Client: A glutamine sits beside a run of leucines and phenylalanines on a helix of my target, an Escherichia coli protein. What does a nanobody need to bind there?

The target: MESLSERTSTGYQQIHDGIIHLVDSARTETVRSVNALMTATYWEIGRRIVEFEQGGEARAAYGAQLIKRLSKDLSLRYKRGFSAKNLRQMRLFYLFFQHVEFARQCLAN

The starting nanobody: QVQLQESGGGLVQAGGSLRLSCAASGSLSDIAIVGWYRQAPGKQRELVAHSLPGGNTNYADSVKGRFTISRDNAKNTVYLQMNSLKPEDTAVYYCNAFGEDEYGRPQDYWGQGTQVTVSS

Predicted complex (target, then binder):
């Protein structure tokens, strides 16, 4: 059975590698498609951060460090666009869409 | 605790312009998702514009090229510049901000709305 440290380290590597793959794939499109795809990509990054935070008590305790670590690693790779502030905004952006969609569904019922 | 107050609405002839303002009282985070929505009588509230991560803006197709959202963080104010107004733009316009409290919890703030009436 993995130790707590190994589980959080493995979980980080999975989200880190997944986000890199997502960003690299999104940036291969045309300029017009890049804006639409990067918006969807930022939403997906937010989703993965939120779901990592919700993946258990160890991951929830790691959550504040997650954004800081992702920001450091992604900024080294991509140079701009992945500050801790921007990643917090992507997280909030995902929650924004979930919040609005949930409220609309509840009112429709 | 954040409160939003819209101003700048009114009556304007078709082809005219208005600038709506939304003043935030309290500490509205600079990462908050800000936007404008509108509701015409008998219709559901619809998106006009909201901010996107990375500095871009999402606009409804019906207002693209005519409306511009902006934000002045120093004044804690969100704007909607509305040009080339049409009678179809007649609605109550609502300011929205979706931010986080000091504990990181999502918080959804709405203004009371301001009436915009575009006559032909």
């Amino acid at each position: 059975m993995e130790s707590l440290s190994e589980r959080t380290s493995t979980g980080y590597q999975q989200i880190h590698d997944g986000i890199i793959h997502l960003v690299d794939s999104a940036r291969t499109e045309t300029v017009r498609s890049v804006n639409a795809l990067m918006t969807a990509t930022y939403w997906e990054i937010g989703r993965r951060i939120v779901e990592f935070e919700q993946g258990g008590e160890a991951r929830a305790a790691y959550g504040a460090q997650l954004i800081k670590r992702l920001s450091k690693d992604l900024s080294l790779r991509y140079k701009r666009g992945f500050s801790a502030k921007n990643l917090r905004q992507m997280r909030l952006f995902y929650l924004f869409f979930q919040h609005v969609e949930f409220a609309r569904q509840c009112l429709a019922n | 605790q954040v409160q939003l107050q819209e101003s700048g609405g009114g009556l304007v002839q078709a082809g005219g312009s208005l600038r709506l303002s939304c003043a935030a009282s309290g500490s509205l985070s600079d990462i908050a998702i800000v936007g404008w929505y509108r509701q015409a009588p008998g219709k559901q509230r619809e998106l006009v514009a909201h901010s996107l991560p990375g500095g871009n803006t999402n606009y409804a197709d019906s207002v693209k090229g005519r409306f511009t959202i902006s934000r002045d963080n120093a004044k804690n104010t969100v704007y909607l510049q509305m040009n080339s107004l049409k009678p179809e733009d007649t609605a109550v316009y609502y300011c929205n901000a979706f931010g986080e409290d000091e504990y990181g919890r999502p918080q959804d703030y709405w203004g009371q709305g301001t009436q915009v009436t575009v006559s032909s």

Consultant: We can compare each variant with the parent, the best design so far. All structures and binding outcomes here are computed, not measured. Numbering runs sequentially along each chain, without an antibody scheme. Mutations are always in the binder, and the residues they touch are the target's.

Client: Take I to N at position 31, A to S at 32 and E to L at 100. I31 lies against K85, R88 and L92 and hydrogen-bonds through its backbone to Q89. A32 grazes Q89 and L92, and E100 forms a salt bridge with R88. What would you anticipate?

Consultant: A large predicted decline, with no reliable pose. Removing both a hydrophobic side chain and a charge pair may be costly, but their effects cannot be separated.

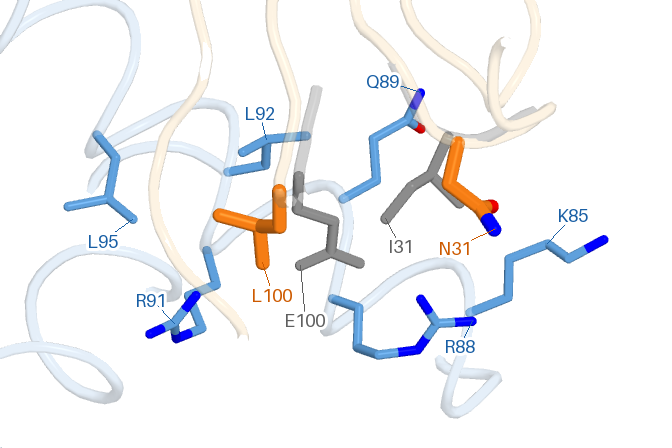
I to N at 31 and E to L at 100, laid onto the parent's pose near K85, R88 and L92, with old side chains gray, new ones orange and target residues blue. These views use one predicted model apiece and draw its polar contacts as dashes; the text counts only contacts that most of the models share.

Client: I33, in CDR1, touches Q89, F93 and F96. Is I to M at position 33 stronger or weaker?

Consultant: Neither; predicted binding is equivalent. Methionine touches L92, F93 and F96, while the binder's D108 loses a hydrogen bond to H99. This greasy patch seems to accept another aliphatic side chain.

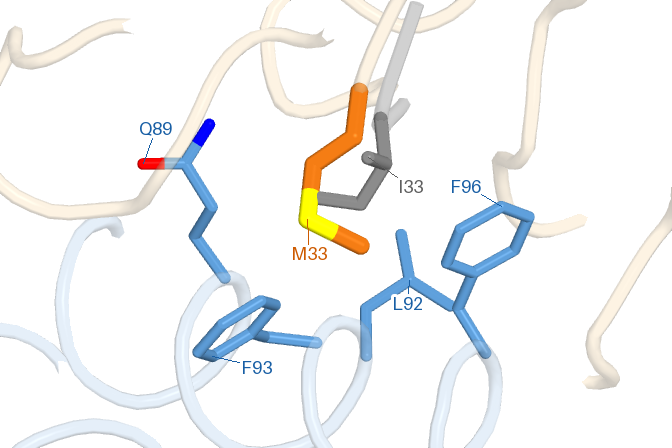
I to M at 33, beside Q89, L92, F93 and F96.

Client: Should I to F at position 33, E to S at 100 and P to D at 106 change binding? I33 and E100 sit as before, and P106 brushes L92 and L95.

Consultant: Yes, for the worse, the prediction says, and the pose is uncertain. A bulky ring, a lost salt bridge or a charge beside leucines could each contribute.

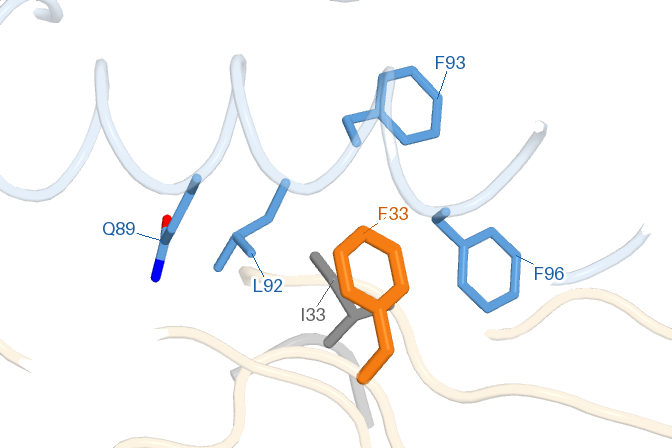
I to F at 33, near Q89, L92, F93 and F96.

Client: What about I to L at position 31, S to P at 51 and L to P at 52? I31 has its original contacts, S51 has no stable partner, and L52 rests on T39 and F93.

Consultant: Binding is expected to decline, and the complex cannot be placed confidently. Consecutive prolines may distort CDR2, though nothing here isolates them.

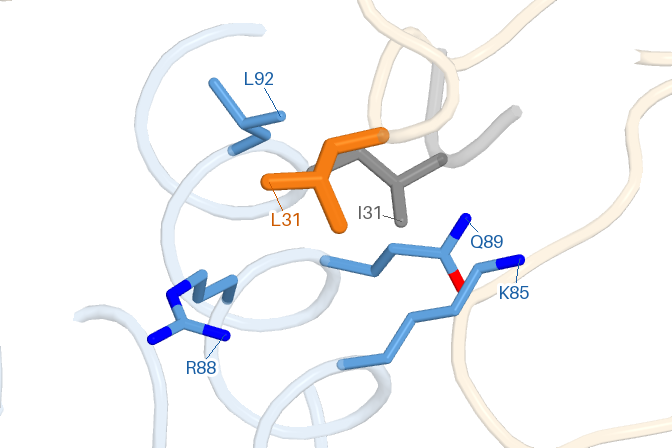
I to L at 31, near K85, R88, Q89 and L92.

Client: G54 skims Y42 and Q89, and D108 touches and hydrogen-bonds to H99. Stronger or weaker with G to T at position 54 and D to N at 108?

Consultant: About equal in the prediction. The pose shifts: T54 meets Y42, and the binder's P106 meets L95. N108 lets go of H99, I31 loses its bond to Q89, and I33 leaves Q89 and F93. Gains and losses may cancel.

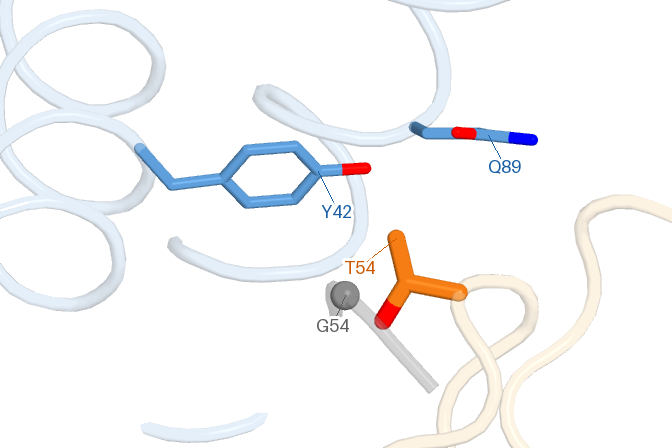
G to T at 54 near Y42 and Q89, with the old binder laid onto the new pose.

Client: D30 forms a salt bridge with K85. Does D to P at position 30 leave binding intact?

Consultant: It is predicted to. Proline makes no lasting contact, so that bridge seems to contribute little. The starting design remains the parent.

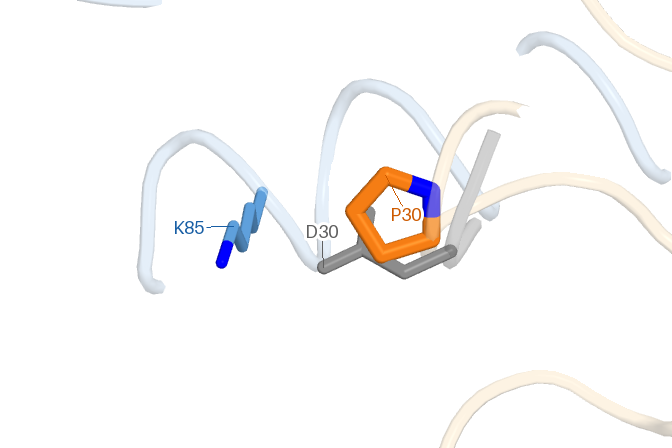
D to P at 30, near K85.

Client: In CDR3, F98 contacts L92, L95, F96 and H99, while P106 only brushes L92 and L95. What do you expect from F to K at position 98 with P to L at 106?

Consultant: A predicted improvement, making this the new parent. In a shifted pose, K98 lies against F96 and F97, and L106 against L95 and F96. The binder's T57 gains a backbone hydrogen bond to N35, while I33 leaves Q89 and D108 leaves H99. Leucine and lysine's long hydrocarbon stem plausibly suit this nonpolar surface, but neither earns the credit alone.

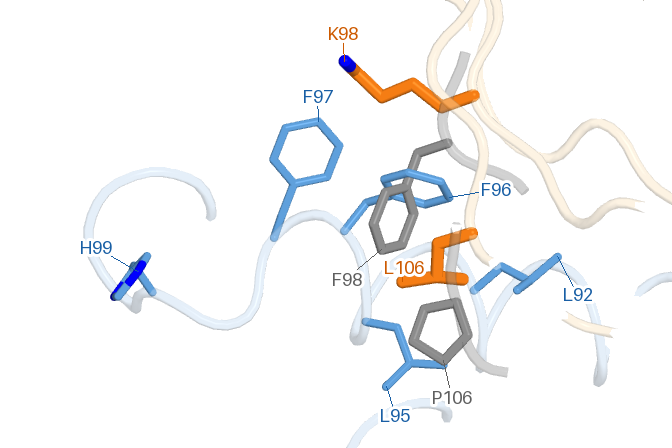
F to K at 98 and P to L at 106, with L92, L95, F96, F97 and H99.

Client: D30 now hardly reaches K85, and Y59 has no steady partner. Are D to G at position 30 and Y to F at 59 a gain or a loss?

Consultant: Neither, as modelled, so the parent stays. G30 just grazes L92 and F59 holds no contact, suggesting both are peripheral.

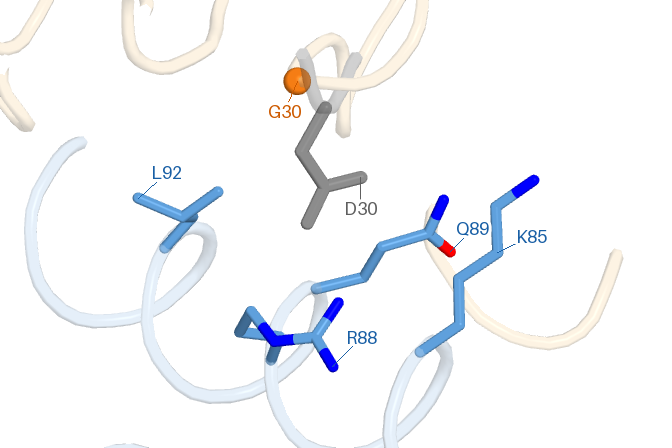
D to G at 30, near K85, R88, Q89 and L92.

Client: In CDR2, P53 touches Q89 and F93, and N56 touches M38 and T39. Would P to V at position 53 with N to G at 56 change binding?

Consultant: For the worse, by prediction. V53 adds Y42, N86 and M90 to proline's contacts, but G56 only skims N35 and T39. Losing the side chain at 56 may outweigh the added packing.

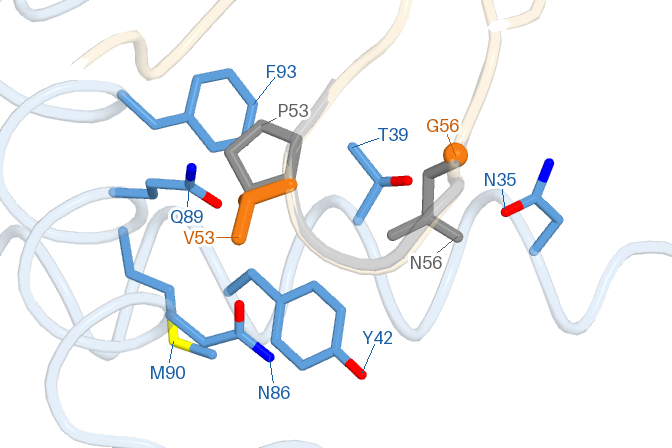
P to V at 53 and N to G at 56, with T39, Y42, Q89, M90 and F93.

Client: Consider I to L at position 33, P to V at 53 and N to I at 58. I33 lies on F93, F96 and F97, P53 on Q89 and F93, and N58 has no stable contact. What happens?

Consultant: Predicted binding improves, and all three carry forward. L33 touches Q89, L92 and F93, V53 makes the same wider contacts, and I58 reaches F102. The binder's G54 gains a backbone hydrogen bond to Q89, and D108 meets F96. Broader hydrophobic coverage probably helps. Since valine appears in both variants, the accompanying mutations make the difference.

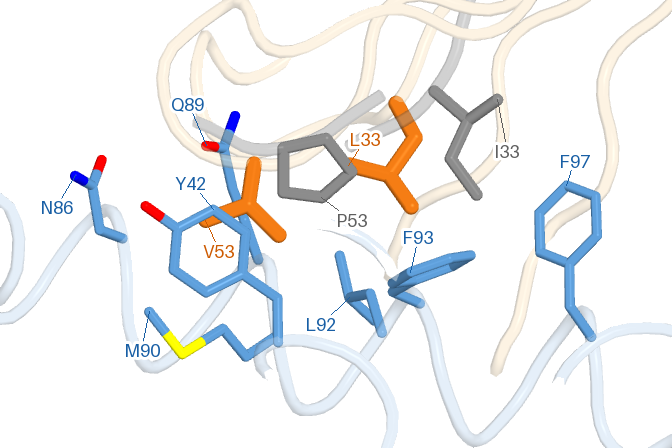
P to V at 53 and I to L at 33, with Y42, Q89, M90, L92 and F93.

Client: G55 has no steady contact with the target. Is G to D at position 55 stronger or weaker?

Consultant: Stronger in the prediction, so it becomes the parent. D55 has no steady contact either, so contacts don't explain the gain.

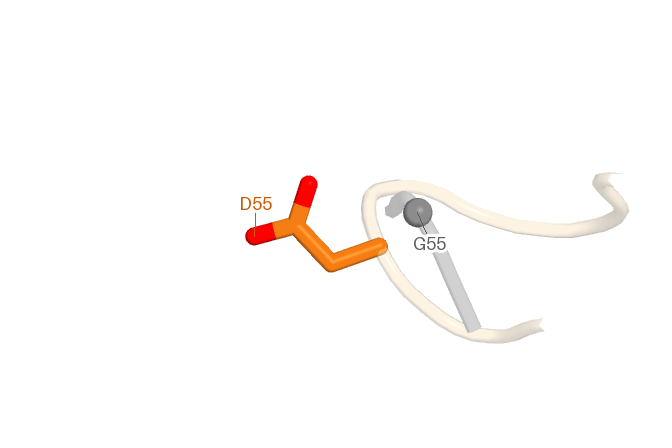
G to D at 55, with no target residue close enough to draw.

Client: G54 hydrogen-bonds through its backbone to Q89. Does G to L at position 54 preserve binding?

Consultant: No, predicted binding is far worse. Leucine touches Y42, G81 and N86, but the bond to Q89 disappears and the binder's L52 leaves F97. The bulk probably displaces the loop. Threonine was tolerated here, but it is smaller and came with another mutation, in a parent lacking that bond.

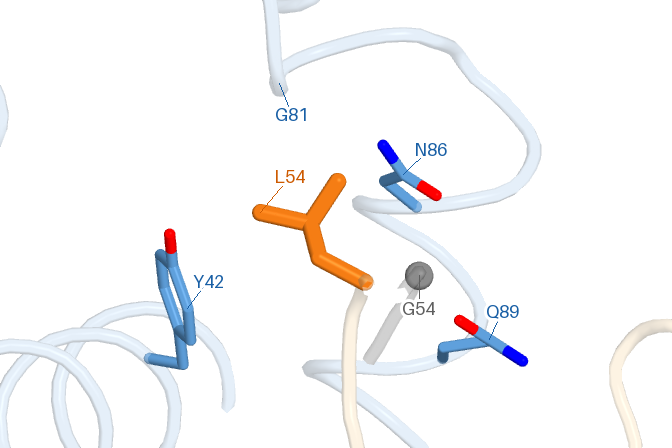
G to L at 54, among Y42, G81, N86 and Q89.

Client: How about I to F at position 31, V to I at 53 and N to L at 56? I31 touches R88 and Q89, keeping its backbone bond. V53 touches Y42, N86, Q89 and M90. N56 hydrogen-bonds to T39 and leans on Y42.

Consultant: A predicted decline. F31 hardly reaches Q89, I53 keeps valine's contacts, and L56 touches N35, M38 and Y42 without the hydrogen bond. The binder's S29 and D30 engage K85, and A32 meets Q89, but L33 and G54 lose Q89, and L52 loses F97. The lost hydrogen bonds may matter most.

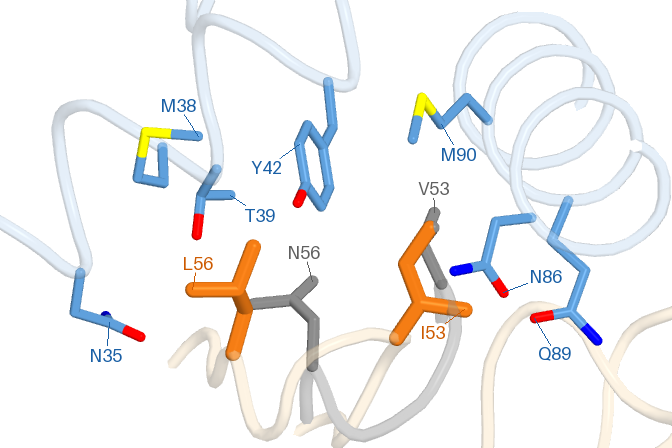
V to I at 53 and N to L at 56, with T39, Y42, N86, Q89 and M90.

Client: With I31 on R88 and Q89, is I to L at position 31 alone stronger or weaker?

Consultant: Equivalent, as computed. Leucine touches K85 and R88 and keeps the backbone bond to Q89, while the binder's V53 picks up F93. Either isomer seems to fit, which points suspicion at the prolines in the earlier variant.

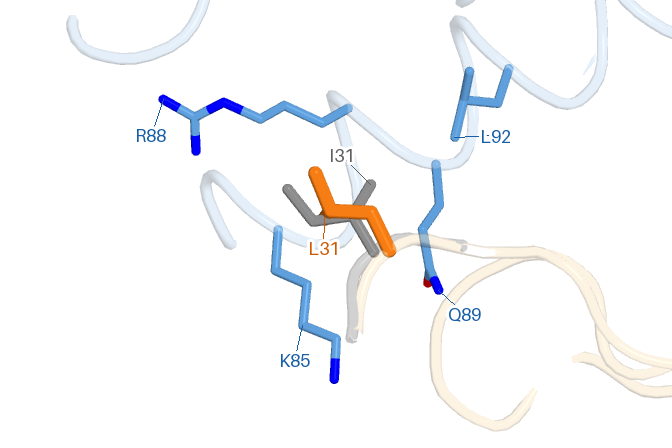
I to L at 31, beside K85, R88, Q89 and L92.

Client: Does I to L at position 31 with G to A at 99 change anything? I31 sits as before, and G99 grazes L92 and F96.

Consultant: Predicted binding stays intact, and the parent stands. L31 behaves the same way, and A99 only brushes F96, so its methyl group apparently adds little.

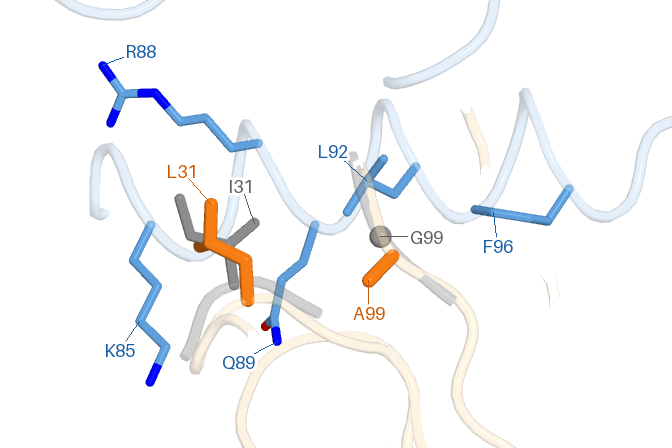
I to L at 31 and G to A at 99, near R88, Q89, L92 and F96.

Client: And I to L at position 31, G to L at 54 and N to V at 56? In the parent, I31 and G54 bond to Q89, and N56 to T39.

Consultant: A decline is expected. L31 touches K85, R88 and Q89 and keeps its bond. L54 meets Y42, G81 and N86, and V56 meets T39 and Y42, but both lose their hydrogen bonds. Leucine at 54 is the likeliest cause, given its effect alone.

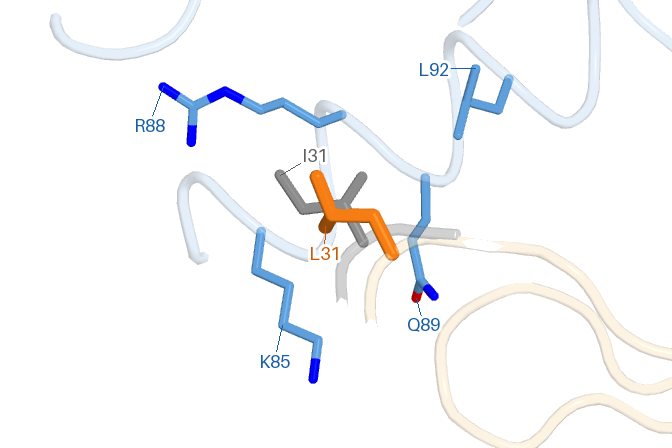
I to L at 31, with K85, R88, Q89 and L92.

Client: Which design comes out best, and what does this target want?

Consultant: The one carrying L33, V53, D55, I58, K98 and L106. Its predicted binding is far better than the start's, with moderate confidence in the interface.

Its sequence: QVQLQESGGGLVQAGGSLRLSCAASGSLSDIALVGWYRQAPGKQRELVAHSLVGDNTIYADSVKGRFTISRDNAKNTVYLQMNSLKPEDTAVYYCNAKGEDEYGRLQDYWGQGTQVTVSS

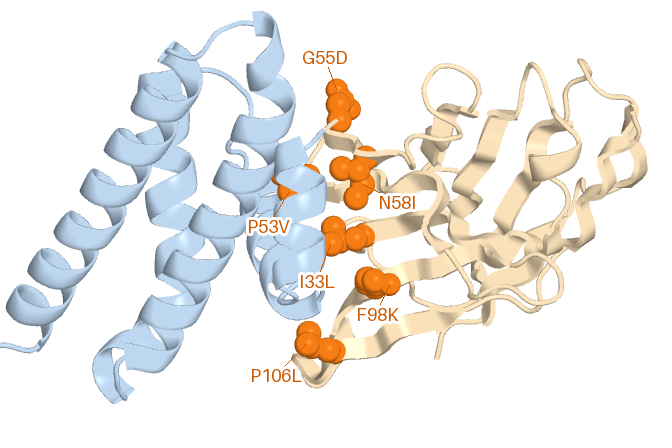
The final complex, target pale blue and binder pale orange, with side chains that differ from the start as orange spheres.

Consultant: The predictions favor aliphatic side chains at binder positions 33, 52, 58 and 106, with H50 and K98 alongside, covering the target's L92, F93, L95, F96, F97 and F102. V53 nestles against Y42 and M90. Q89 takes backbone hydrogen bonds from binder position 31, where isoleucine or leucine serves, and from G54. Aspartate at 55 is favored, for reasons the contacts leave open.

The predictions also lean toward keeping N56, bonded to T39, and E100, now paired with R91, though neither was changed alone. The clearest thing to avoid is leucine at 54. Phenylalanine at 31 or 33 and prolines at 51 and 52 are suspect, but appear only alongside other mutations.